The binder in this design run, an antibody Fv, covers a patch where two helices of its target lie alongside a short loop. The patch offers exposed backbone, several isoleucines and a scattering of charged side chains. The target is a thioredoxin family protein from a Bacteroidales bacterium, or possibly one domain of it.

Target sequence: MNIKILGAGCSRCNDLAQHTAESVHETGISADIQKIGEITEIMKYQILSTPALVINEKVVSSGKVLSKAEIIEIIRKEISG

Starting Fv: VH: EVKLEESGGGLVQPGGSMKLSCAASGFKGVRVTMDWVRQSPEKGLEWVAEIDNGENNPAIHYAESVKGRFTVSRDDSKSSVYLQMNSLRAEDTGIYYCSGMSFDYWGQGTLVTVSA VL: QVVLTQSPGIMSASPGEKVTITCSASSSLSDMYWFQQKPGTSPKLWIYSTSNLASGVPARFRGSGSGTSYSLTISRMEAEDAATYYCQQRDSYPLTFGGGTKLEIK

Co-folded model of the target and the binder:
């Protein structure tokens, strides 16, 4: 599973990255987590605001700091759906 | 849809051996941590073994009661996890479940009976 | 190894009653996990990371606690809640379960 956090260097972006790492650890999945801060790379996803969470090239959240529980449910949905 | 299916259970004499299999599907190519859990009326749910999601050298852990007798392994090309059980004892009798993604998913279980 | 002691071992509750099941740990933990099991079926993850309901779990369930003391609460018992509930710790190997609490409907 490839996971990208769009937006770097802000406290909200760092919080999302931390919650994402905790969620990956708790679910026991293999995932590659990257923080993407370069504007040209971020623009490829056509999001309106940061931070954003991208899983396997699909934008699953934009403009909010998801909780660990919310990310865990998103991960479960990506695996089951 | 994620599915886990255990197989290989049955009747075995004390001191015997048995290999359980867990066929996993629906994880969409994501490696997940897999656990073996057994259940008996005497002990309830008892964790047995874990193999993590490591690509080439997964971490493996065992319950003390099975250390040295049981071996967990995985074959990602077959989407399967195995439990080799040697030197079986009456107290190993129970329903054996495989569980995946840190206990999110469980198979139906396979019955292992160790009796003279 | 961490020993989990569930209380009570068996209990009955009438529809609409509040139910509380406890799980005590022999050492301090970061989180607690809860499973529901009905006869003839596999356990189901019910509550994860102490207080989060697994998908499909009714909102009448609540998980709480910290340190060595954790609980599962049902605000209003329903017939479908009759089952055995197990707590589990994942802080240290070997992973351990509680002895279970059988909850019956009256």

All structures and outcomes here come from computational predictions of the interface, and no affinity has been measured. Binder residues carry a VH or VL label and are numbered sequentially along each chain, without an antibody numbering scheme. Unlabelled residues belong to the target.

At the start, CDR-H1 runs along the target loop at G28, I29 and S30. CDR-H3 reaches both helices, and VL meets E26, K68, I72, E73 and R76. Each round tests a mutation on the template, meaning the best design so far.

## Round 1: VH V32N

With VH V32N, predicted affinity is much lower. The valine in CDR-H1 rests against I29, while the asparagine variant cannot be placed on the target with confidence. A polar amide is probably a poor partner for that hydrocarbon side chain.

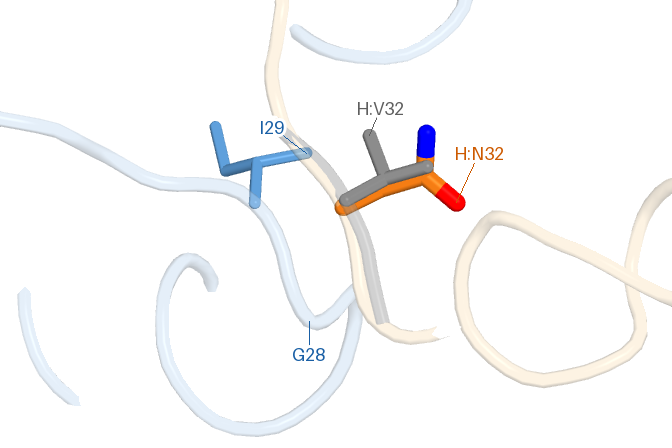
VH V32N laid onto the template's pose near G28 and I29, with the old side chain in gray, the new one in orange and target residues in blue. Only one of the repeated predictions is pictured each time, with dashes for its possible hydrogen bonds; the text follows the consensus of the predictions, so the two can differ.

## Round 2: VH V32A

VH V32A makes the modelled interaction much weaker. Again no reliable binding pose emerges. Alanine is nonpolar but shorter than valine, so the two results together suggest that the contact with I29 needs both hydrophobic character and enough bulk.

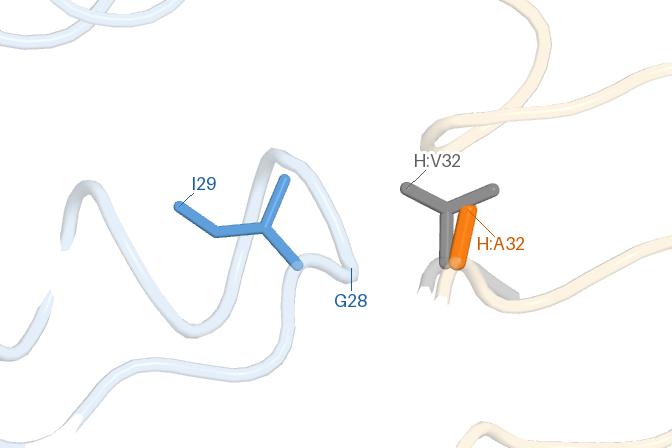
VH V32A laid onto the template's pose beside G28 and I29.

## Round 3: VL Y33F

The predicted effect of VL Y33F is neutral. With or without its hydroxyl, this CDR-L1 ring lies against E26, and VL Y48 picks up a close contact with E73. The ring seems to be enough here, and the template keeps its tyrosine.

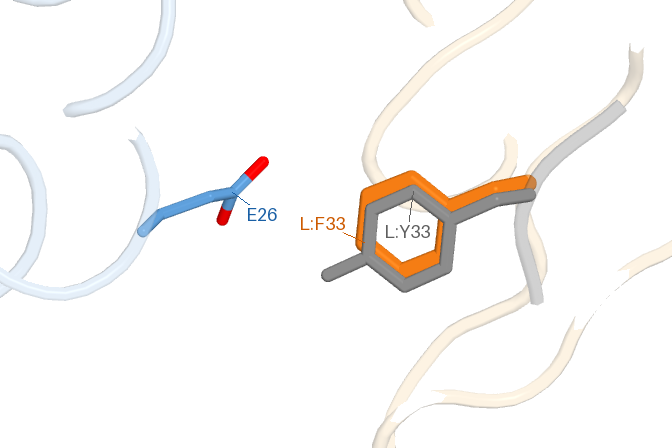
VL Y33F next to E26.

## Round 4: VH K28Y

VH K28Y has a strongly negative predicted effect. The CDR-H1 lysine leans on I79 and hydrogen bonds to the backbone of E78 and G81, at the end of the target's last helix. The tyrosine variant has no dependable pose. Helix ends expose carbonyl oxygens, which a flexible, positively charged side chain probably serves better than a rigid ring.

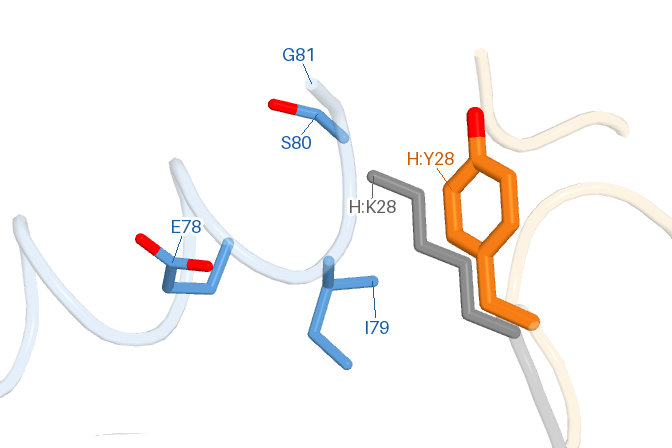
VH K28Y laid onto the template's pose near E78, I79, S80 and G81.

## Round 5: VH R31I

Predicted affinity is lower with VH R31I. This CDR-H1 position keeps its backbone hydrogen bonds to S30, but isoleucine does not reproduce the arginine's snug contact with that residue. VH N53 gains a contact with I29, apparently too little to compensate.

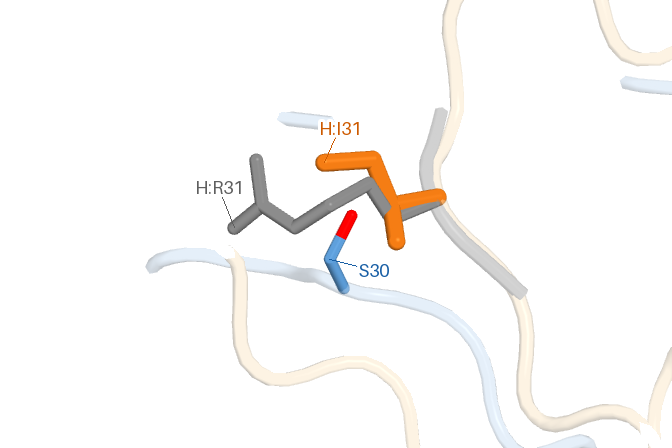
VH R31I beside S30.

## Round 6: VL A54M

The modelled interaction gets stronger with VL A54M. The alanine in CDR-L2 has no consistent contact with the target, whereas methionine reaches R76. Arginine has a hydrocarbon stem beneath its charged tip, and a long, flexible nonpolar side chain can plausibly settle against it. Elsewhere, VH N53 gains a contact with I29 and VH F27 loses one with I79. This variant becomes the template.

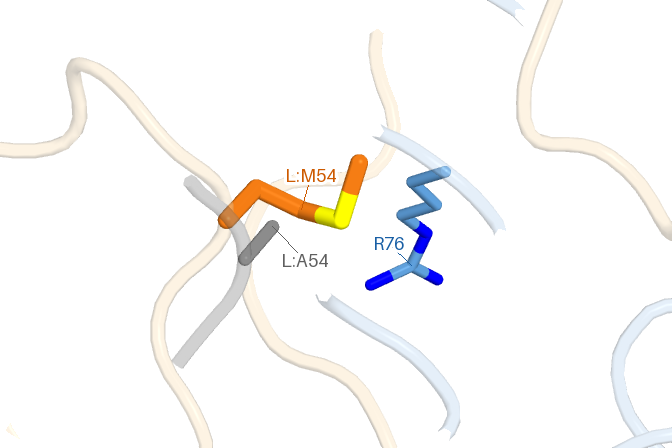
VL A54M next to R76.

## Round 7: VH R31D

For VH R31D, the predicted effect is strongly negative. Where arginine sits against S30 and bonds to it through the backbone, aspartate leaves the pose of the complex uncertain. Both replacements tried here are shorter and lack the positive charge, so either property could matter. Aspartate's negative charge may add a further penalty.

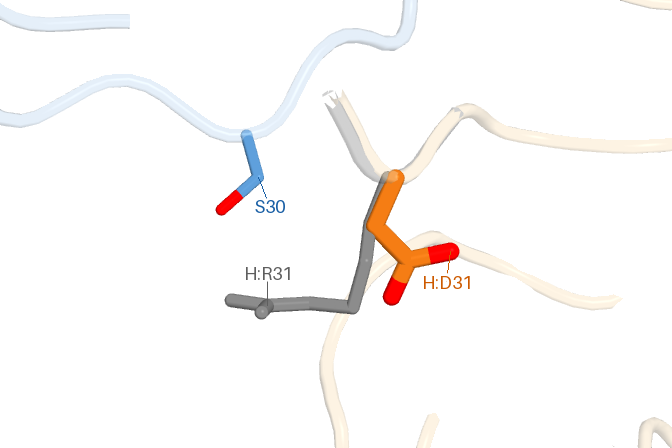
VH R31D beside S30.

## Round 8: VL M54N

VL M54N gives much lower predicted affinity. Asparagine trades the methionine's packing against R76 for a hydrogen bond to it. VL S49 also gains a hydrogen bond to K68, while VH K28 loses one to the backbone of I79. Methionine has now outperformed both alanine and asparagine, which suggests that covering R76 is worth more here than an exposed polar bond competing with water.

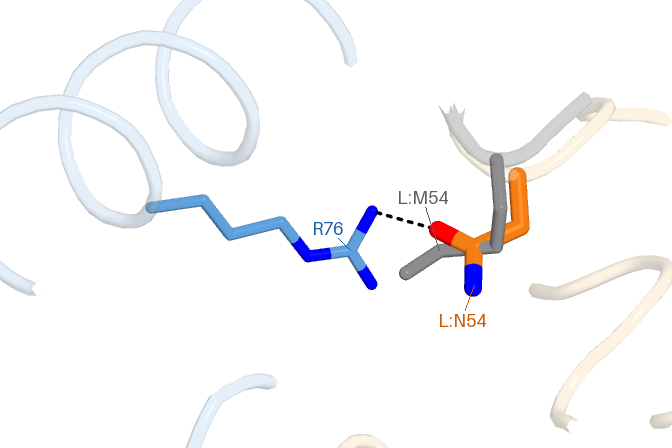
VL M54N next to R76.

## Round 9: VL Y48Q

The modelled interaction becomes much weaker with VL Y48Q. This framework tyrosine lies across I72 and R76 and hydrogen bonds to E73. Glutamine still touches I72, but it gives up the E73 bond and meets R76 through a hydrogen bond alone. VL N52 gains a contact with A69, and VH K28 again loses its bond to the I79 backbone. A narrow amide probably cannot cover this helix as the broad ring does.

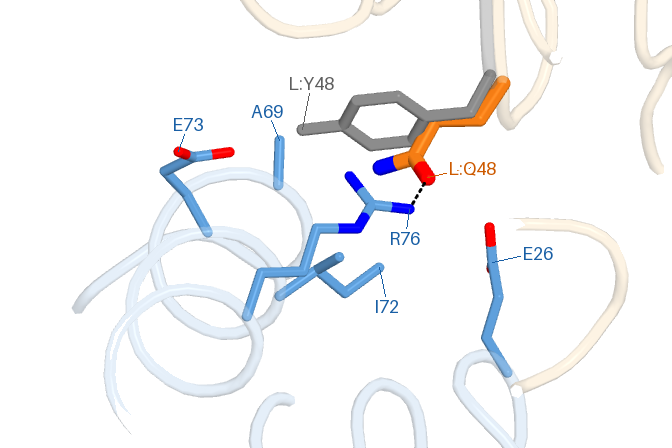
VL Y48Q among E26, A69, I72, E73 and R76.

## Round 10: VH M101L

VH M101L leaves predicted affinity much lower. The CDR-H3 methionine nestles among T27, I29, R76 and I79, bridging both helices and the loop. With leucine, the prediction fails to settle on a trustworthy pose. Both residues are hydrophobic, so the likely problem is shape, since leucine is branched and has less reach.

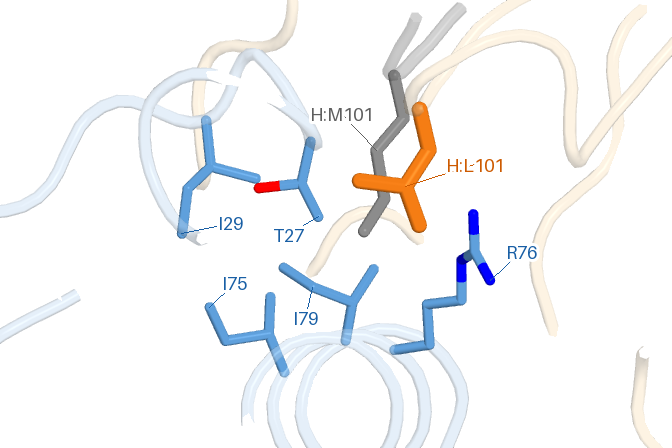
VH M101L among T27, I29, I75, R76 and I79.

## Round 11: VH S102T

With VH S102T, the modelled interaction is essentially unchanged. The CDR-H3 serine hydrogen bonds to the backbone of E26 and sits against T27. Threonine loses that packing but bonds to the backbone of E26, T27 and G28. The extra bonds bring no net gain, and serine stays.

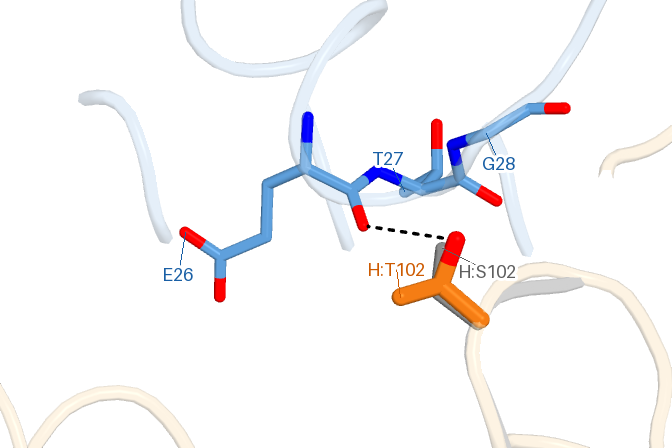
VH S102T near E26, T27 and G28.

## Round 12: VH T33S

The predicted effect of VH T33S is negative. In the template, this CDR-H1 threonine pairs its backbone with that of G28, adds a side-chain hydrogen bond and fits closely against the glycine. Serine keeps only the backbone pairing. Threonine's methyl group may both fill space and hold the hydroxyl in position.

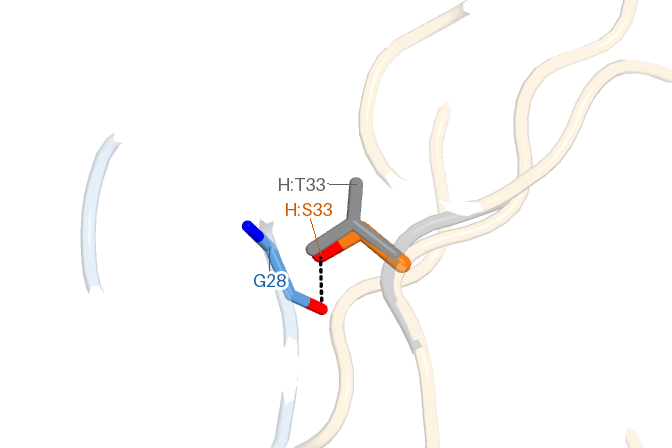
VH T33S beside G28.

## Round 13: VH S102G

VH S102G weakens the modelled interaction. Glycine forms a backbone hydrogen bond with T27, and VH M101 gains a contact with I75, but the serine's bond to E26 and its packing against T27 are gone. Since threonine is tolerated, a small side chain with a hydroxyl looks like the useful feature.

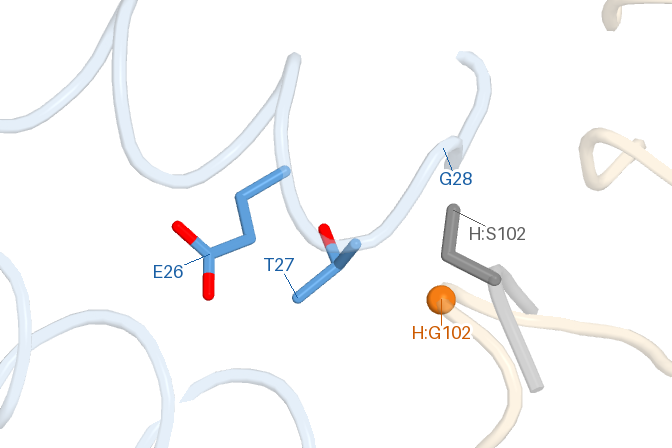
VH S102G near E26, T27 and G28.

## Round 14: VH T33R

Predicted affinity is higher with VH T33R. Arginine preserves the backbone pairing and close fit with G28. Its side-chain hydrogen bond goes to the backbone of H25, where the threonine's went to G28, and VH N53 loses its packing against I29. H25 lies near the end of a helix, so the gain may come from bringing a positive charge to an available carbonyl while still covering the glycine, which serine fails to do. The mutation joins VL A54M in the template.

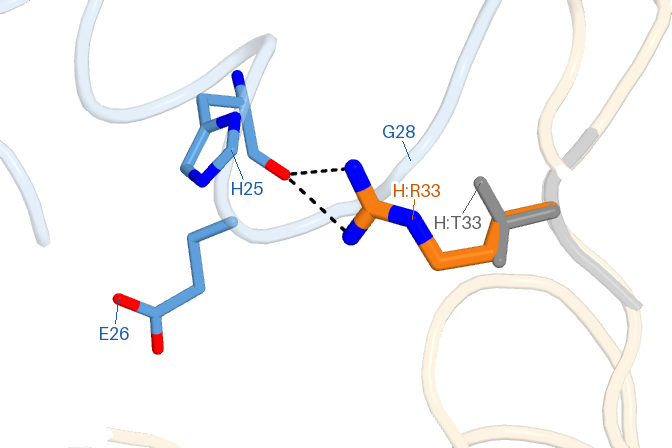
VH T33R near H25, E26 and G28.

## Round 15: VL Y48Q

Tried on the updated template, VL Y48Q has a negative predicted effect. Glutamine touches I72 and now hydrogen bonds to both E26 and R76, yet it still lacks the tyrosine's packing against R76 and its bond to E73. The penalty is smaller than in round 9, but both results favor the ring.

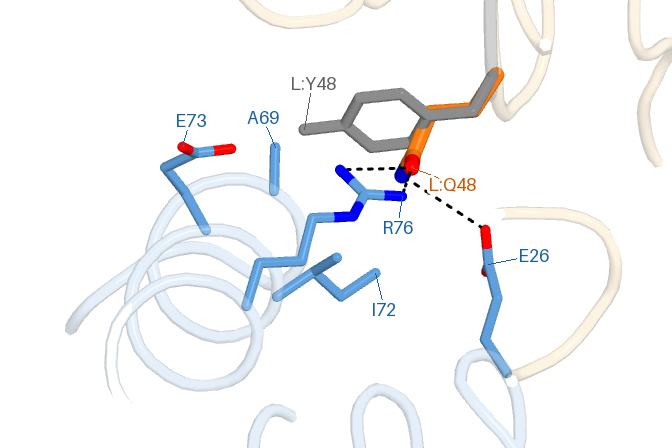
VL Y48Q with E26, A69, I72, E73 and R76 around it.

## Round 16: VH M101L

Revisiting VH M101L gives a weaker modelled interaction. This time there is a pose to inspect: leucine retains the methionine's contacts with T27 and I79 but misses I29 and R76. That fits the idea that an unbranched chain is better able to touch every side of this site.

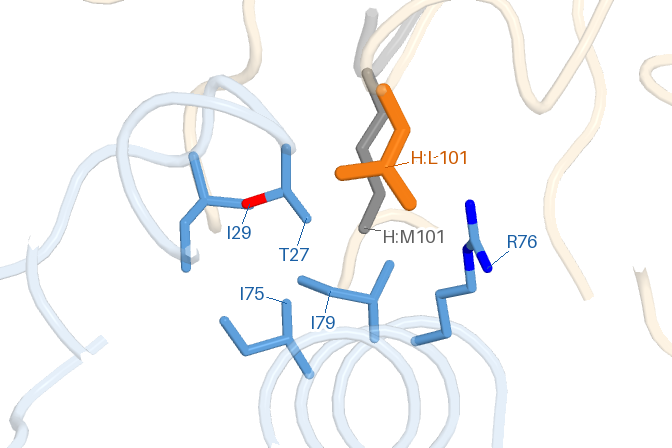
VH M101L with T27, I29, I75, R76 and I79 around it.

## Round 17: VL N52K

VL N52K leaves predicted affinity about the same. The CDR-L2 asparagine only grazes A69, and lysine makes fuller contact with it. Meanwhile, the template's salt bridge between VL D31 and K68 disappears. The gain and loss may cancel, and the mutation is not carried forward.

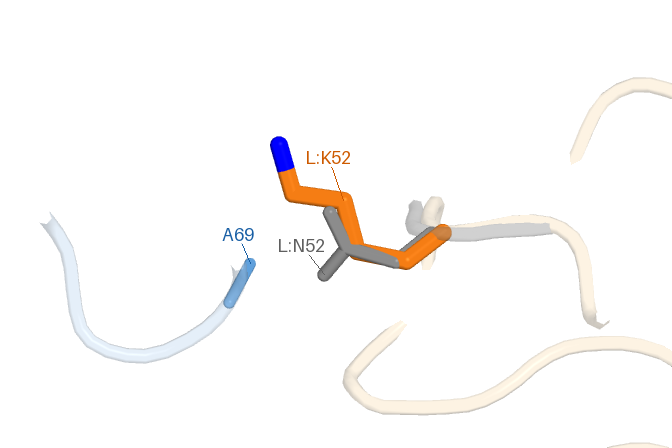
VL N52K next to A69.

## Round 18: VL Y33F

On this template, VL Y33F has no appreciable predicted effect. The tyrosine now hydrogen bonds to E26 as well as resting against it, and phenylalanine keeps only the ring contact. The hydroxyl therefore seems to add little even when it has a partner. The template is unchanged.

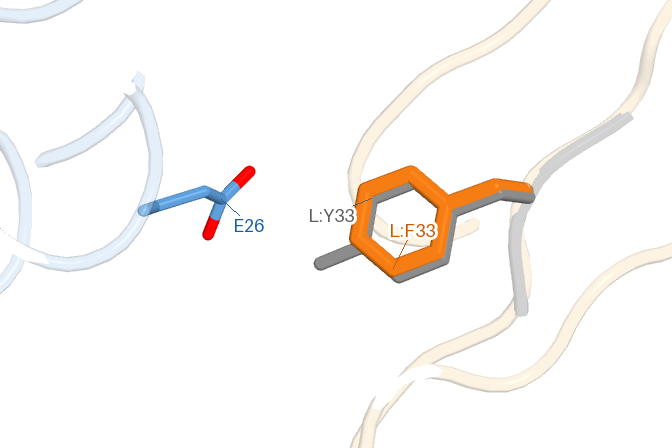
VL Y33F beside E26.

## What this target wants

The best design carries VH T33R + VL A54M. Its modelled interaction is much stronger than that of the starting Fv, and its interface is predicted with confidence.

Final Fv: VH: EVKLEESGGGLVQPGGSMKLSCAASGFKGVRVRMDWVRQSPEKGLEWVAEIDNGENNPAIHYAESVKGRFTVSRDDSKSSVYLQMNSLRAEDTGIYYCSGMSFDYWGQGTLVTVSA VL: QVVLTQSPGIMSASPGEKVTITCSASSSLSDMYWFQQKPGTSPKLWIYSTSNLMSGVPARFRGSGSGTSYSLTISRMEAEDAATYYCQQRDSYPLTFGGGTKLEIK

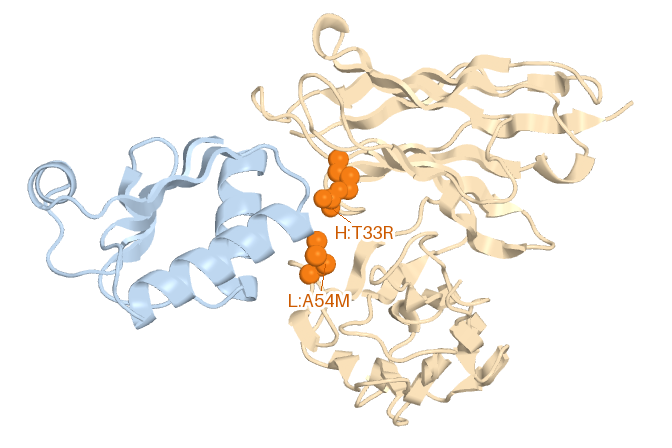
The final complex, with the target in pale blue, the binder in pale orange and the side chains that differ from the start as orange spheres.

The predictions favor well-fitted nonpolar contacts around I29, I72, I79 and R76. That means valine at VH 32, flexible methionines at VH 101 and VL 54, and the broad tyrosine ring at VL 48. Amides fare poorly at VH 32, VL 48 and VL 54, even where they form new hydrogen bonds. Alanine at VH 32 or VL 54 and leucine at VH 101 also fall short.

Along the target's exposed backbone, the predictions favor long, positively charged side chains: VH K28 at the end of the last helix, VH R31 against S30, and VH R33 reaching over G28 to H25. The replacements to avoid are tyrosine at VH 28, isoleucine or aspartate at VH 31, and serine at VH 33. VH 102 does best with a small hydroxyl-bearing residue and loses ground with glycine.

There is more freedom at VL 33, where tyrosine and phenylalanine perform alike, and at VL 52, which accepts asparagine or lysine. Other contacts, including the salt bridge from VH D104 to R76 and the bonds from VH N53 to the loop, are never tested by mutation, so their contribution to predicted affinity remains open.